# Design review: a nanobody against an AA1-like domain-containing protein

The target is an AA1-like domain-containing protein: MKFLAAAAATSTLFTSALAAPGACRNNYSPPPPNDTDGSVFQIKDFSVRKLNGKDISNVSFRILATNGGTLDFQCIPYNPATDAATTNFVPGQVYFCGKDSSLSFSYTPKHDDQKQNELWLWQTITQEQVYAGHVDFDDPICRAGGAGRDDLICDVPQIVDLFVTVEKAS

Starting nanobody, numbered sequentially along the chain: EVQLVESGGGLVQPGGSLTLSCAASGSISNIFRAAWYRQAPGKKRELVAGIIIGRPPSYADSVKGRFTISRDNAKNSVYLQMNSLRAEDTAVYYCAVIKIRGSARLHWGQGTLVTVSS

Here is the predicted structure of the unmutated complex.
């Protein structure tokens, strides 16, 4: 049985019908890396939602293992301070990829001091086994999202390959 | 470049208390992981307390219930409250951090000496 249920979280869906059941398995934690220097993850379906056309409402992406792994799940920001999935995304803030996930991330759109968008990924196994890496990429392509006049969905095109190599930070 | 400055070490009697502070300078604005390590003479450096963003603090068994780690993100500062101090707590205490952005590597302070002696 394939657990591709992570693909069930579609960014085109207005939360009209899928508020609870059928949610992706956001609590999945990938296995720790080997004793080597780290792991390479592929980022797919990176999407930014801007309900008012300007401020980020949500960020979503899939994380896939490379090098023969089977990891493939949807990362949706979870804020442990509020014990909830976020509805107001704060650039640069660290979010978990679901409740109790060993994976966390921060996303910073480009700005005056930063020429590309920056996605950091952290894998935390123990206090002394923390792995980190990032990828820089050009602006996602935006289209009308449909939840109002200003709503935008901005996606990294599928032809763009995004990889994050995480290396031991501690 | 980030620099860490520890303070608050000194001589204290058994059963006493000290608060160690670790202030970050330079470009650091957010801390992903903060930790206190200590090294007693002739011993290897050991993790005393650690805190990772969004997770509860962790402590070495030898200090649980006596030490408390905390952080003030606005001041880029990390604290270690040490209560009920014992002679075996005598060591050089080091602050260590991992930043959210920039270098992902562990950054170390210079250390502050704590001596517990009557």
């Amino acid at each position: 049985m394939k657990f591709l249920a992570a693909a069930a979280a579609t960014s085109t869906l207005f939360t009209s019908a899928l508020a609870a059941p059928g949610a992706c398995r956001n609590n999945y934690s990938p296995p720790p890396p080997n004793d080597t220097d780290g792991s390479v993850f592929q980022i797919k379906d990176f999407s930014v939602r801007k309900l008012n056309g300007k401020d980020i409402s949500n960020v979503s992406f899939r994380i896939l293992a490379t090098n023969g792994g089977t990891l493939d799940f949807q990362c949706i920001p979870y804020n442990p301070a509020t014990d909830a999935a976020t509805t107001n995304f704060v650039p640069g803030q660290v979010y978990f990829c679901g409740k109790d996930s060993s994976l966390s991330f921060s996303y910073t759109p480009k700005h005056d001091d930063q020429k590309q968008n920056e996605l950091w990924l952290w894998q935390t196994i123990t206090q002394e086994q923390v792995y980190a890496g990032h990828v820089d990429f050009d602006d996602p392509i935006c289209r009308a999202g449909g939840a109002g006049r200003d709503d935008l969905i901005c996606d990294v095109p599928q032809i763009v390959d995004l990889f994050v190599t995480v290396e031991k930070a501690s | 470049e980030v620099q860490l400055v520890e303070s608050g070490g000194g001589l204290v009697q058994p059963g006493g208390s000290l608060t160690l502070s670790c202030a970050a300078s330079g470009s650091i604005s957010n801390i992903f992981r903060a930790a206190w390590y200590r090294q007693a003479p002739g011993k290897k450096r050991e993790l005393v307390a650690g805190i990772i963003i969004g997770r509860p603090p962790s402590y070495a068994d030898s200090v649980k219930g006596r030490f408390t780690i905390s952080r003030d993100n606005a001041k880029n500062s990390v604290y270690l409250q040490m209560n009920s101090l014992r002679a075996e707590d005598t060591a050089v205490y080091y602050c260590a951090v991992i930043k959210i952005r920039g270098s992902a590597r562990l950054h170390w302070g210079q250390g502050t000496l704590v001596t517990v002696s009557s």

Every structure and binding outcome here is computed rather than measured.

## Step 1: F32T

Binder F32, in CDR1, rests against target V94, W122 and V130. Replacing it with threonine is predicted to be strongly deleterious. No reliable binding pose emerges, probably because the small, polar side chain cannot cover the hydrophobic patch as the ring does.

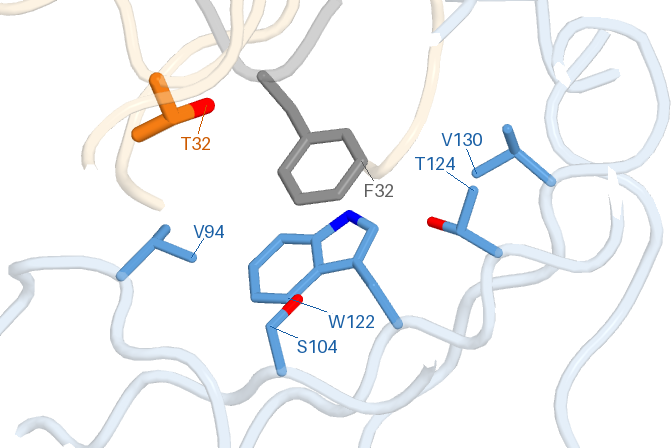
F32T, with the old side chain in gray, the new one in orange, and target V94, S104, W122, T124 and V130 in blue. Dashes in these pictures mark polar contacts in a single prediction; the description keeps to bonds found in a majority of the models.

## Step 2: F32E

Glutamate now replaces the same ring beside target V94, W122 and V130. The variant comes out far behind the starting design in the prediction. It cannot be placed with confidence, and burying a charge among nonpolar residues is a likely cost on top of losing the ring.

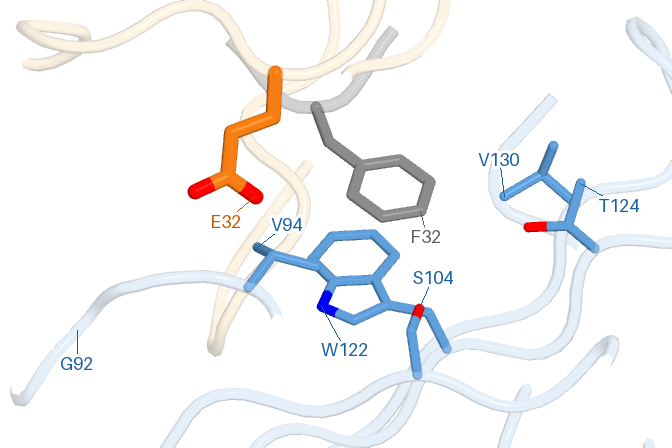
F32E, overlaid on the earlier pose, near target V94, W122 and V130.

## Step 3: G50F, R55Y and G102I

In CDR2, binder G50 grazes target Q127, while binder R55 lies against target F96 and T124 and hydrogen-bonds to the S101 backbone. In CDR3, G102 just reaches target W120. Together the substitutions are predicted to be highly deleterious. No dependable pose remains to inspect. Crowding at either glycine site or loss of the arginine's hydrogen bond could be responsible.

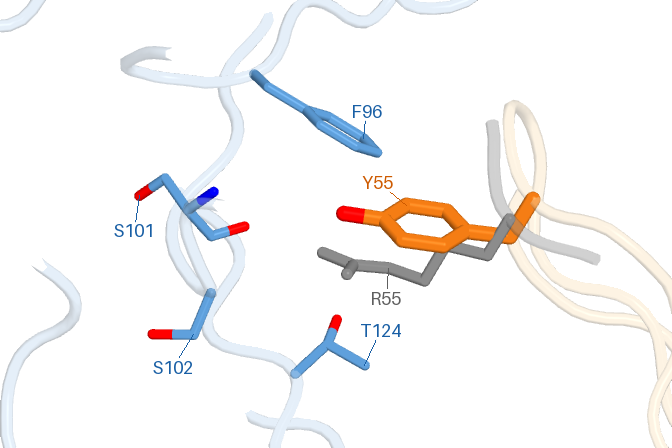
R55Y, overlaid on the earlier pose, with target F96, S101, S102 and T124.

## Step 4: I53F

Binder I53, in CDR2, contacts target V94. Phenylalanine here falls behind in the prediction. The ring keeps that contact and also reaches target F96, but binder framework residue Y37 loses its hydrogen bond to target E128. The extra bulk may shift the nanobody enough to disturb another part of the interface.

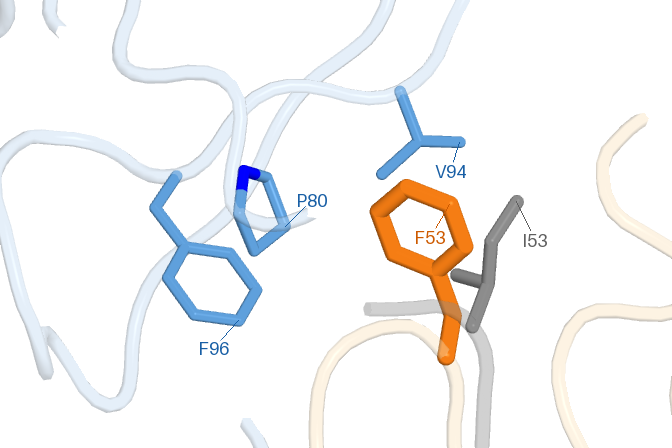
I53F beside target P80, V94 and F96.

## Step 5: I100F

Binder I100 meets target V94 from CDR3. Enlarging it to phenylalanine is predicted to be severely deleterious. The complex has no well-defined pose, which suggests that a rigid ring does not fit the space the isoleucine occupies.

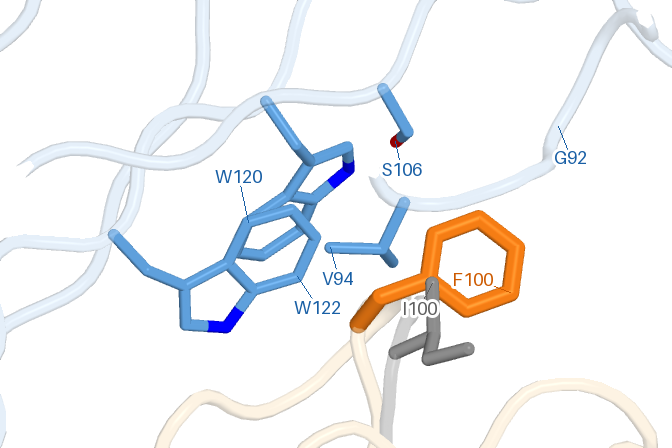
I100F among target G92, V94, S106, W120 and W122.

## Step 6: G50I, I52E and G102Y

Binder I52, in CDR2, sits against target T124 and Q127, while binder G50 and G102 skim target Q127 and W120, respectively. The prediction puts this combination far behind, and the starting design remains the running best. The nanobody adopts a different pose, in which I50 and E52 make no consistent contact and Y102 lies against target F163. The original fit appears disrupted, though no single substitution can be blamed.

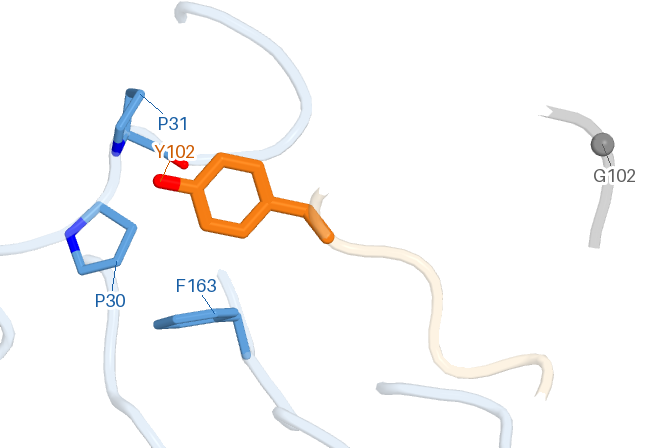
G102Y near target P30, P31 and F163, with the earlier binder overlaid on the variant's pose.

## Step 7: N30S, R33L and I98L

In CDR1, N30 has no lasting target contact, while R33 hydrogen-bonds to target Q127, including its backbone. In CDR3, I98 touches target V130, A169 and S170. This set is predicted to be beneficial, and all three substitutions enter the running best.

Binder L33 now lies against target Q127 and V130, binder L98 keeps only target A169, and binder S30 stays unengaged. Elsewhere, binder R101 gains contact with target T108, while binder F32 and S58 lose their packing against target V130 and Q127, respectively. Leucine at position 33 may suit the edge of the hydrophobic patch better than arginine, but its contribution is not isolated.

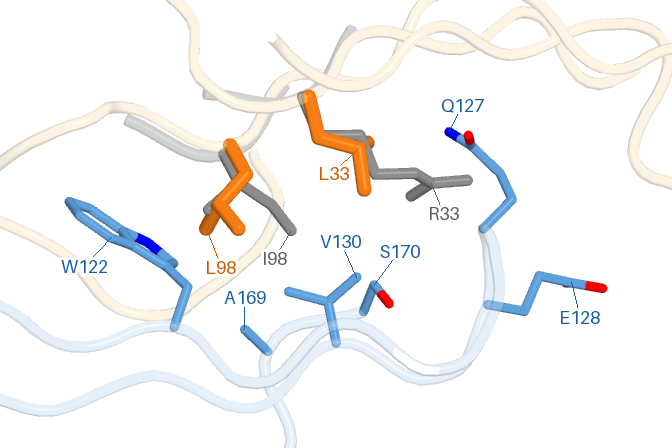
R33L and I98L with target W122, Q127, E128, V130, A169 and S170.

## Step 8: G54A, R55Q and A104V

Binder G54, in CDR2, brushes target P80 and F96, and its neighbor R55 engages target F96, T124 and the S101 backbone. In CDR3, A104 sits against target W120 and A132. The variant lands far behind the running best in the prediction.

Binder A54 only grazes target F96, and binder V104 keeps the alanine's partners. Binder Q55 retains target F96 alone, losing the hydrogen bond. Binder L33 and R101 also lose their packing against target V130 and T108, respectively. As in step 3, removing the arginine is a plausible cause, although the added bulk at the other sites may matter too.

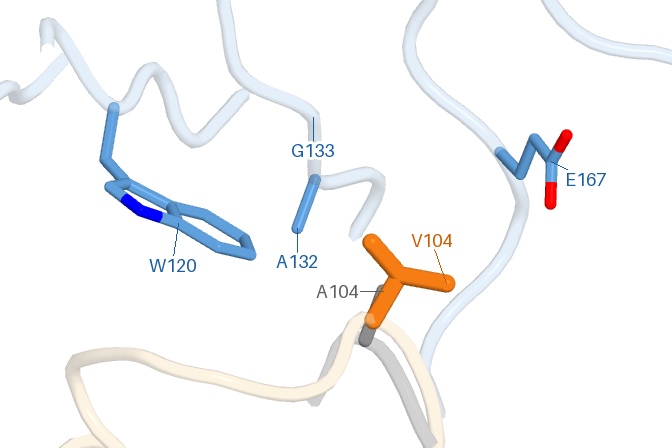
A104V beside target W120, A132, G133 and E167.

## Step 9: S58T

In the running best, CDR2 residue S58 makes only glancing contact with target Q127. Threonine comes out ahead in the prediction and is carried forward. Its own contact remains marginal, but the backbone of binder I51 gains a hydrogen bond to target Q127. The β-branched side chain may help indirectly by steadying CDR2.

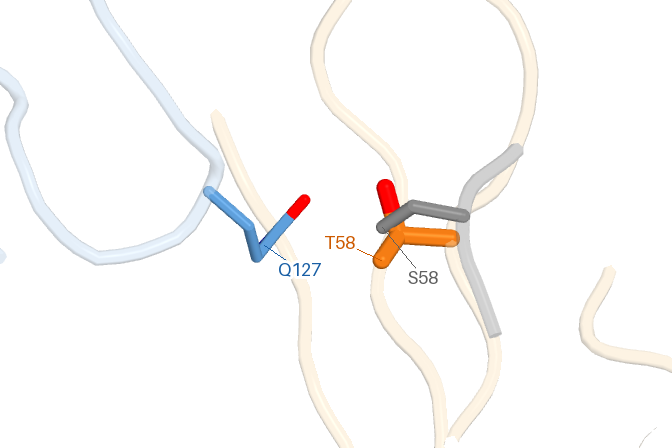
S58T next to target Q127.

## Step 10: K99P

Binder K99, in CDR3, makes no persistent contact with the target. Proline is predicted to be beneficial and joins the running best. It does not engage the target either, and binder L33 loses its packing against target Q127, so the contacts do not explain the gain. One possibility is that proline restricts the loop to a shape suited to binding.

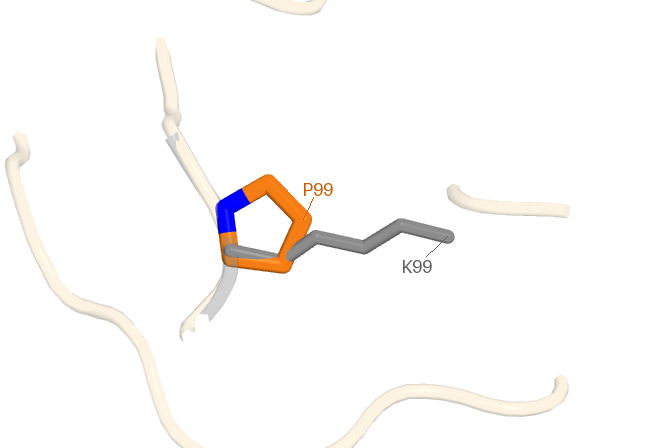
K99P, with no target residue near enough to be drawn.

## Step 11: L106D

Binder L106, in CDR3, leans on the target's final residue, S170. Aspartate is predicted to be deleterious. It forms a backbone-to-backbone hydrogen bond with target A169, but the S170 packing disappears, as does the bond from binder I51 to target Q127. A backbone bond needs no particular side chain and probably does not repay these losses.

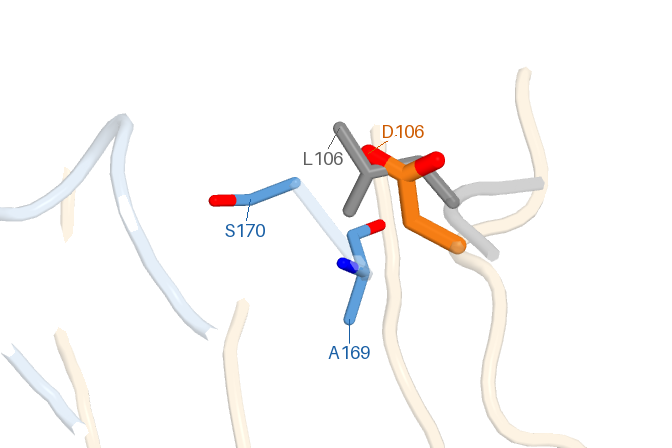
L106D near target A169 and S170, with the earlier binder overlaid on the variant's pose.

## Step 12: I51L

Binder I51, in CDR2, hydrogen-bonds through its backbone to target Q127. The change to leucine is predicted to be neutral, and the running best keeps isoleucine. The bond persists, consistent with a backbone interaction that tolerates a similar aliphatic side chain.

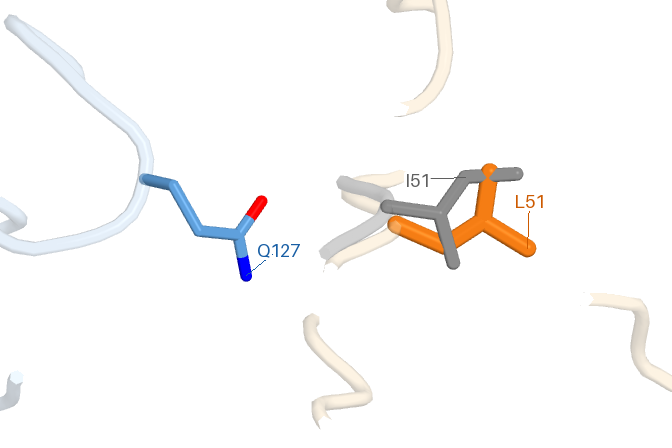
I51L alongside target Q127.

## Step 13: G50N, R105K and L106I

Binder G50 lightly touches target Q127. In CDR3, R105 grazes target A169 and L106 rests on target S170. In the prediction, the combination comes out behind.

Binder N50 packs against target Q127 and hydrogen-bonds to its backbone. Binder K105 bonds to the target K168 backbone and touches A169, while binder I106 contacts target A169 and S170 and forms a backbone-to-backbone bond with A169. However, the hydrogen bonds from the binder A34 backbone to target Q127 and from binder Y37 to target E128 vanish, along with the packing of framework L47 against target Q127. The new contacts seem to be worth less than those displaced.

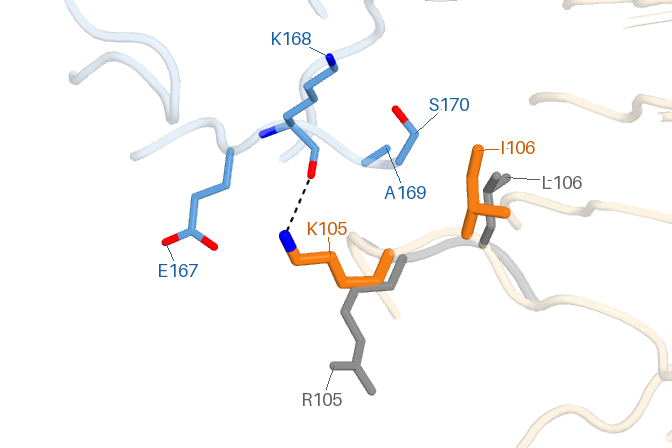
L106I and R105K with target E167, K168, A169 and S170.

## Step 14: F32R

Binder F32 now lies against target V94 and W122. Arginine in its place is predicted to be strongly deleterious. As with threonine and glutamate, no trustworthy pose results, suggesting that the site needs a large nonpolar side chain and suits neither charge.

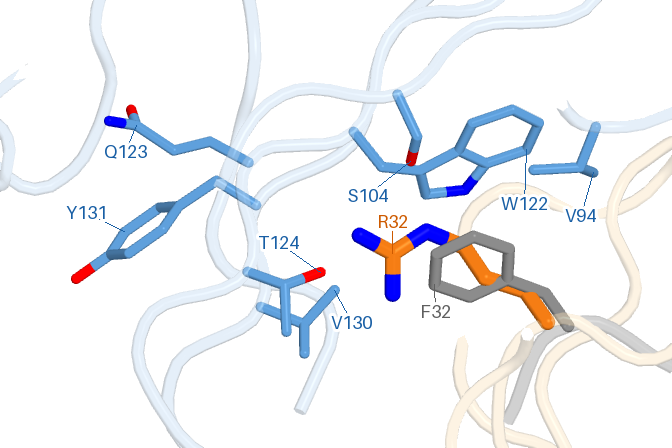
F32R, overlaid on the earlier pose, near target V94, W122, T124 and V130.

## Step 15: G50V

Binder G50, at the fringe of target Q127, is changed on its own. Valine comes out behind the running best in the prediction. It packs against target Q127, but binder A34, Y37 and L47 lose the same interactions as in step 13. This points to position 50 as the source of those losses: a side chain there probably crowds the target's Q127–E128 loop out of place.

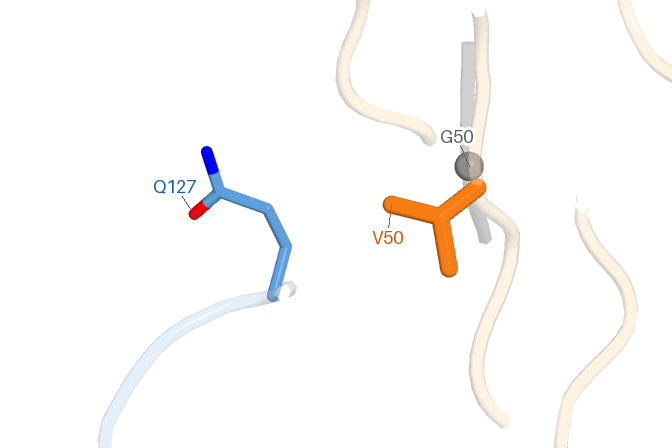
G50V beside target Q127.

## The final design and what the target wants

The best design overall is that of step 10, carrying N30S, R33L, S58T, I98L and K99P. It comes out far ahead of the start in the prediction, with a confidently modelled interface.

Final sequence: EVQLVESGGGLVQPGGSLTLSCAASGSISSIFLAAWYRQAPGKKRELVAGIIIGRPPTYADSVKGRFTISRDNAKNSVYLQMNSLRAEDTAVYYCAVLPIRGSARLHWGQGTLVTVSS

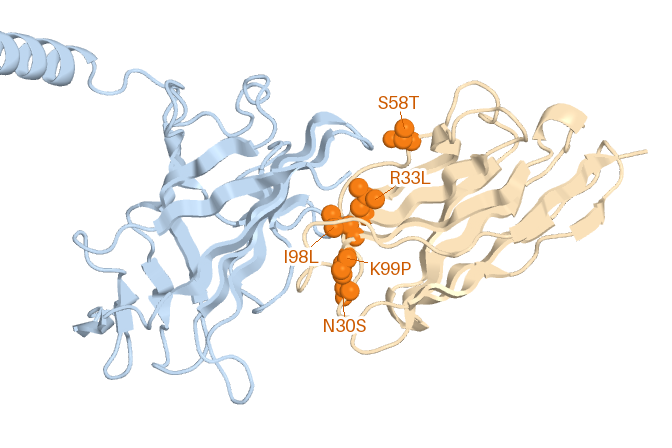
The final complex, with the target in pale blue, the binder in pale orange and side chains that differ from the start as orange spheres.

The predictions favor nonpolar cover for target V94, W122 and V130, supplied by binder F32, L33, I53 and I100. That means keeping the ring at position 32, avoiding polar or charged replacements, and choosing isoleucine over phenylalanine at 53 and 100.

Target Q127 and E128 appear to need room. They hydrogen-bond with binder Y37 and the A34 and I51 backbones, and pack against binder L47, I52 and T58. Glycine is favored at binder position 50, where every variant with a side chain falls behind. Threonine at 58 and proline at 99 are also favored, perhaps for shaping the loops.

Long, basic side chains supply further polar contacts: binder R55 reaches the target S101 backbone, and binder R101 bonds to target Q114 and forms a salt bridge with E118. Their importance is less certain, since R55 changes only in combinations and R101 is untested. Nonpolar binder A104 meets target W120 and A132, while binder L98 and L106 cover the target's C-terminus, with aspartate disfavored at 106. Throughout, the predictions favor preserving this network over adding local contacts at its expense.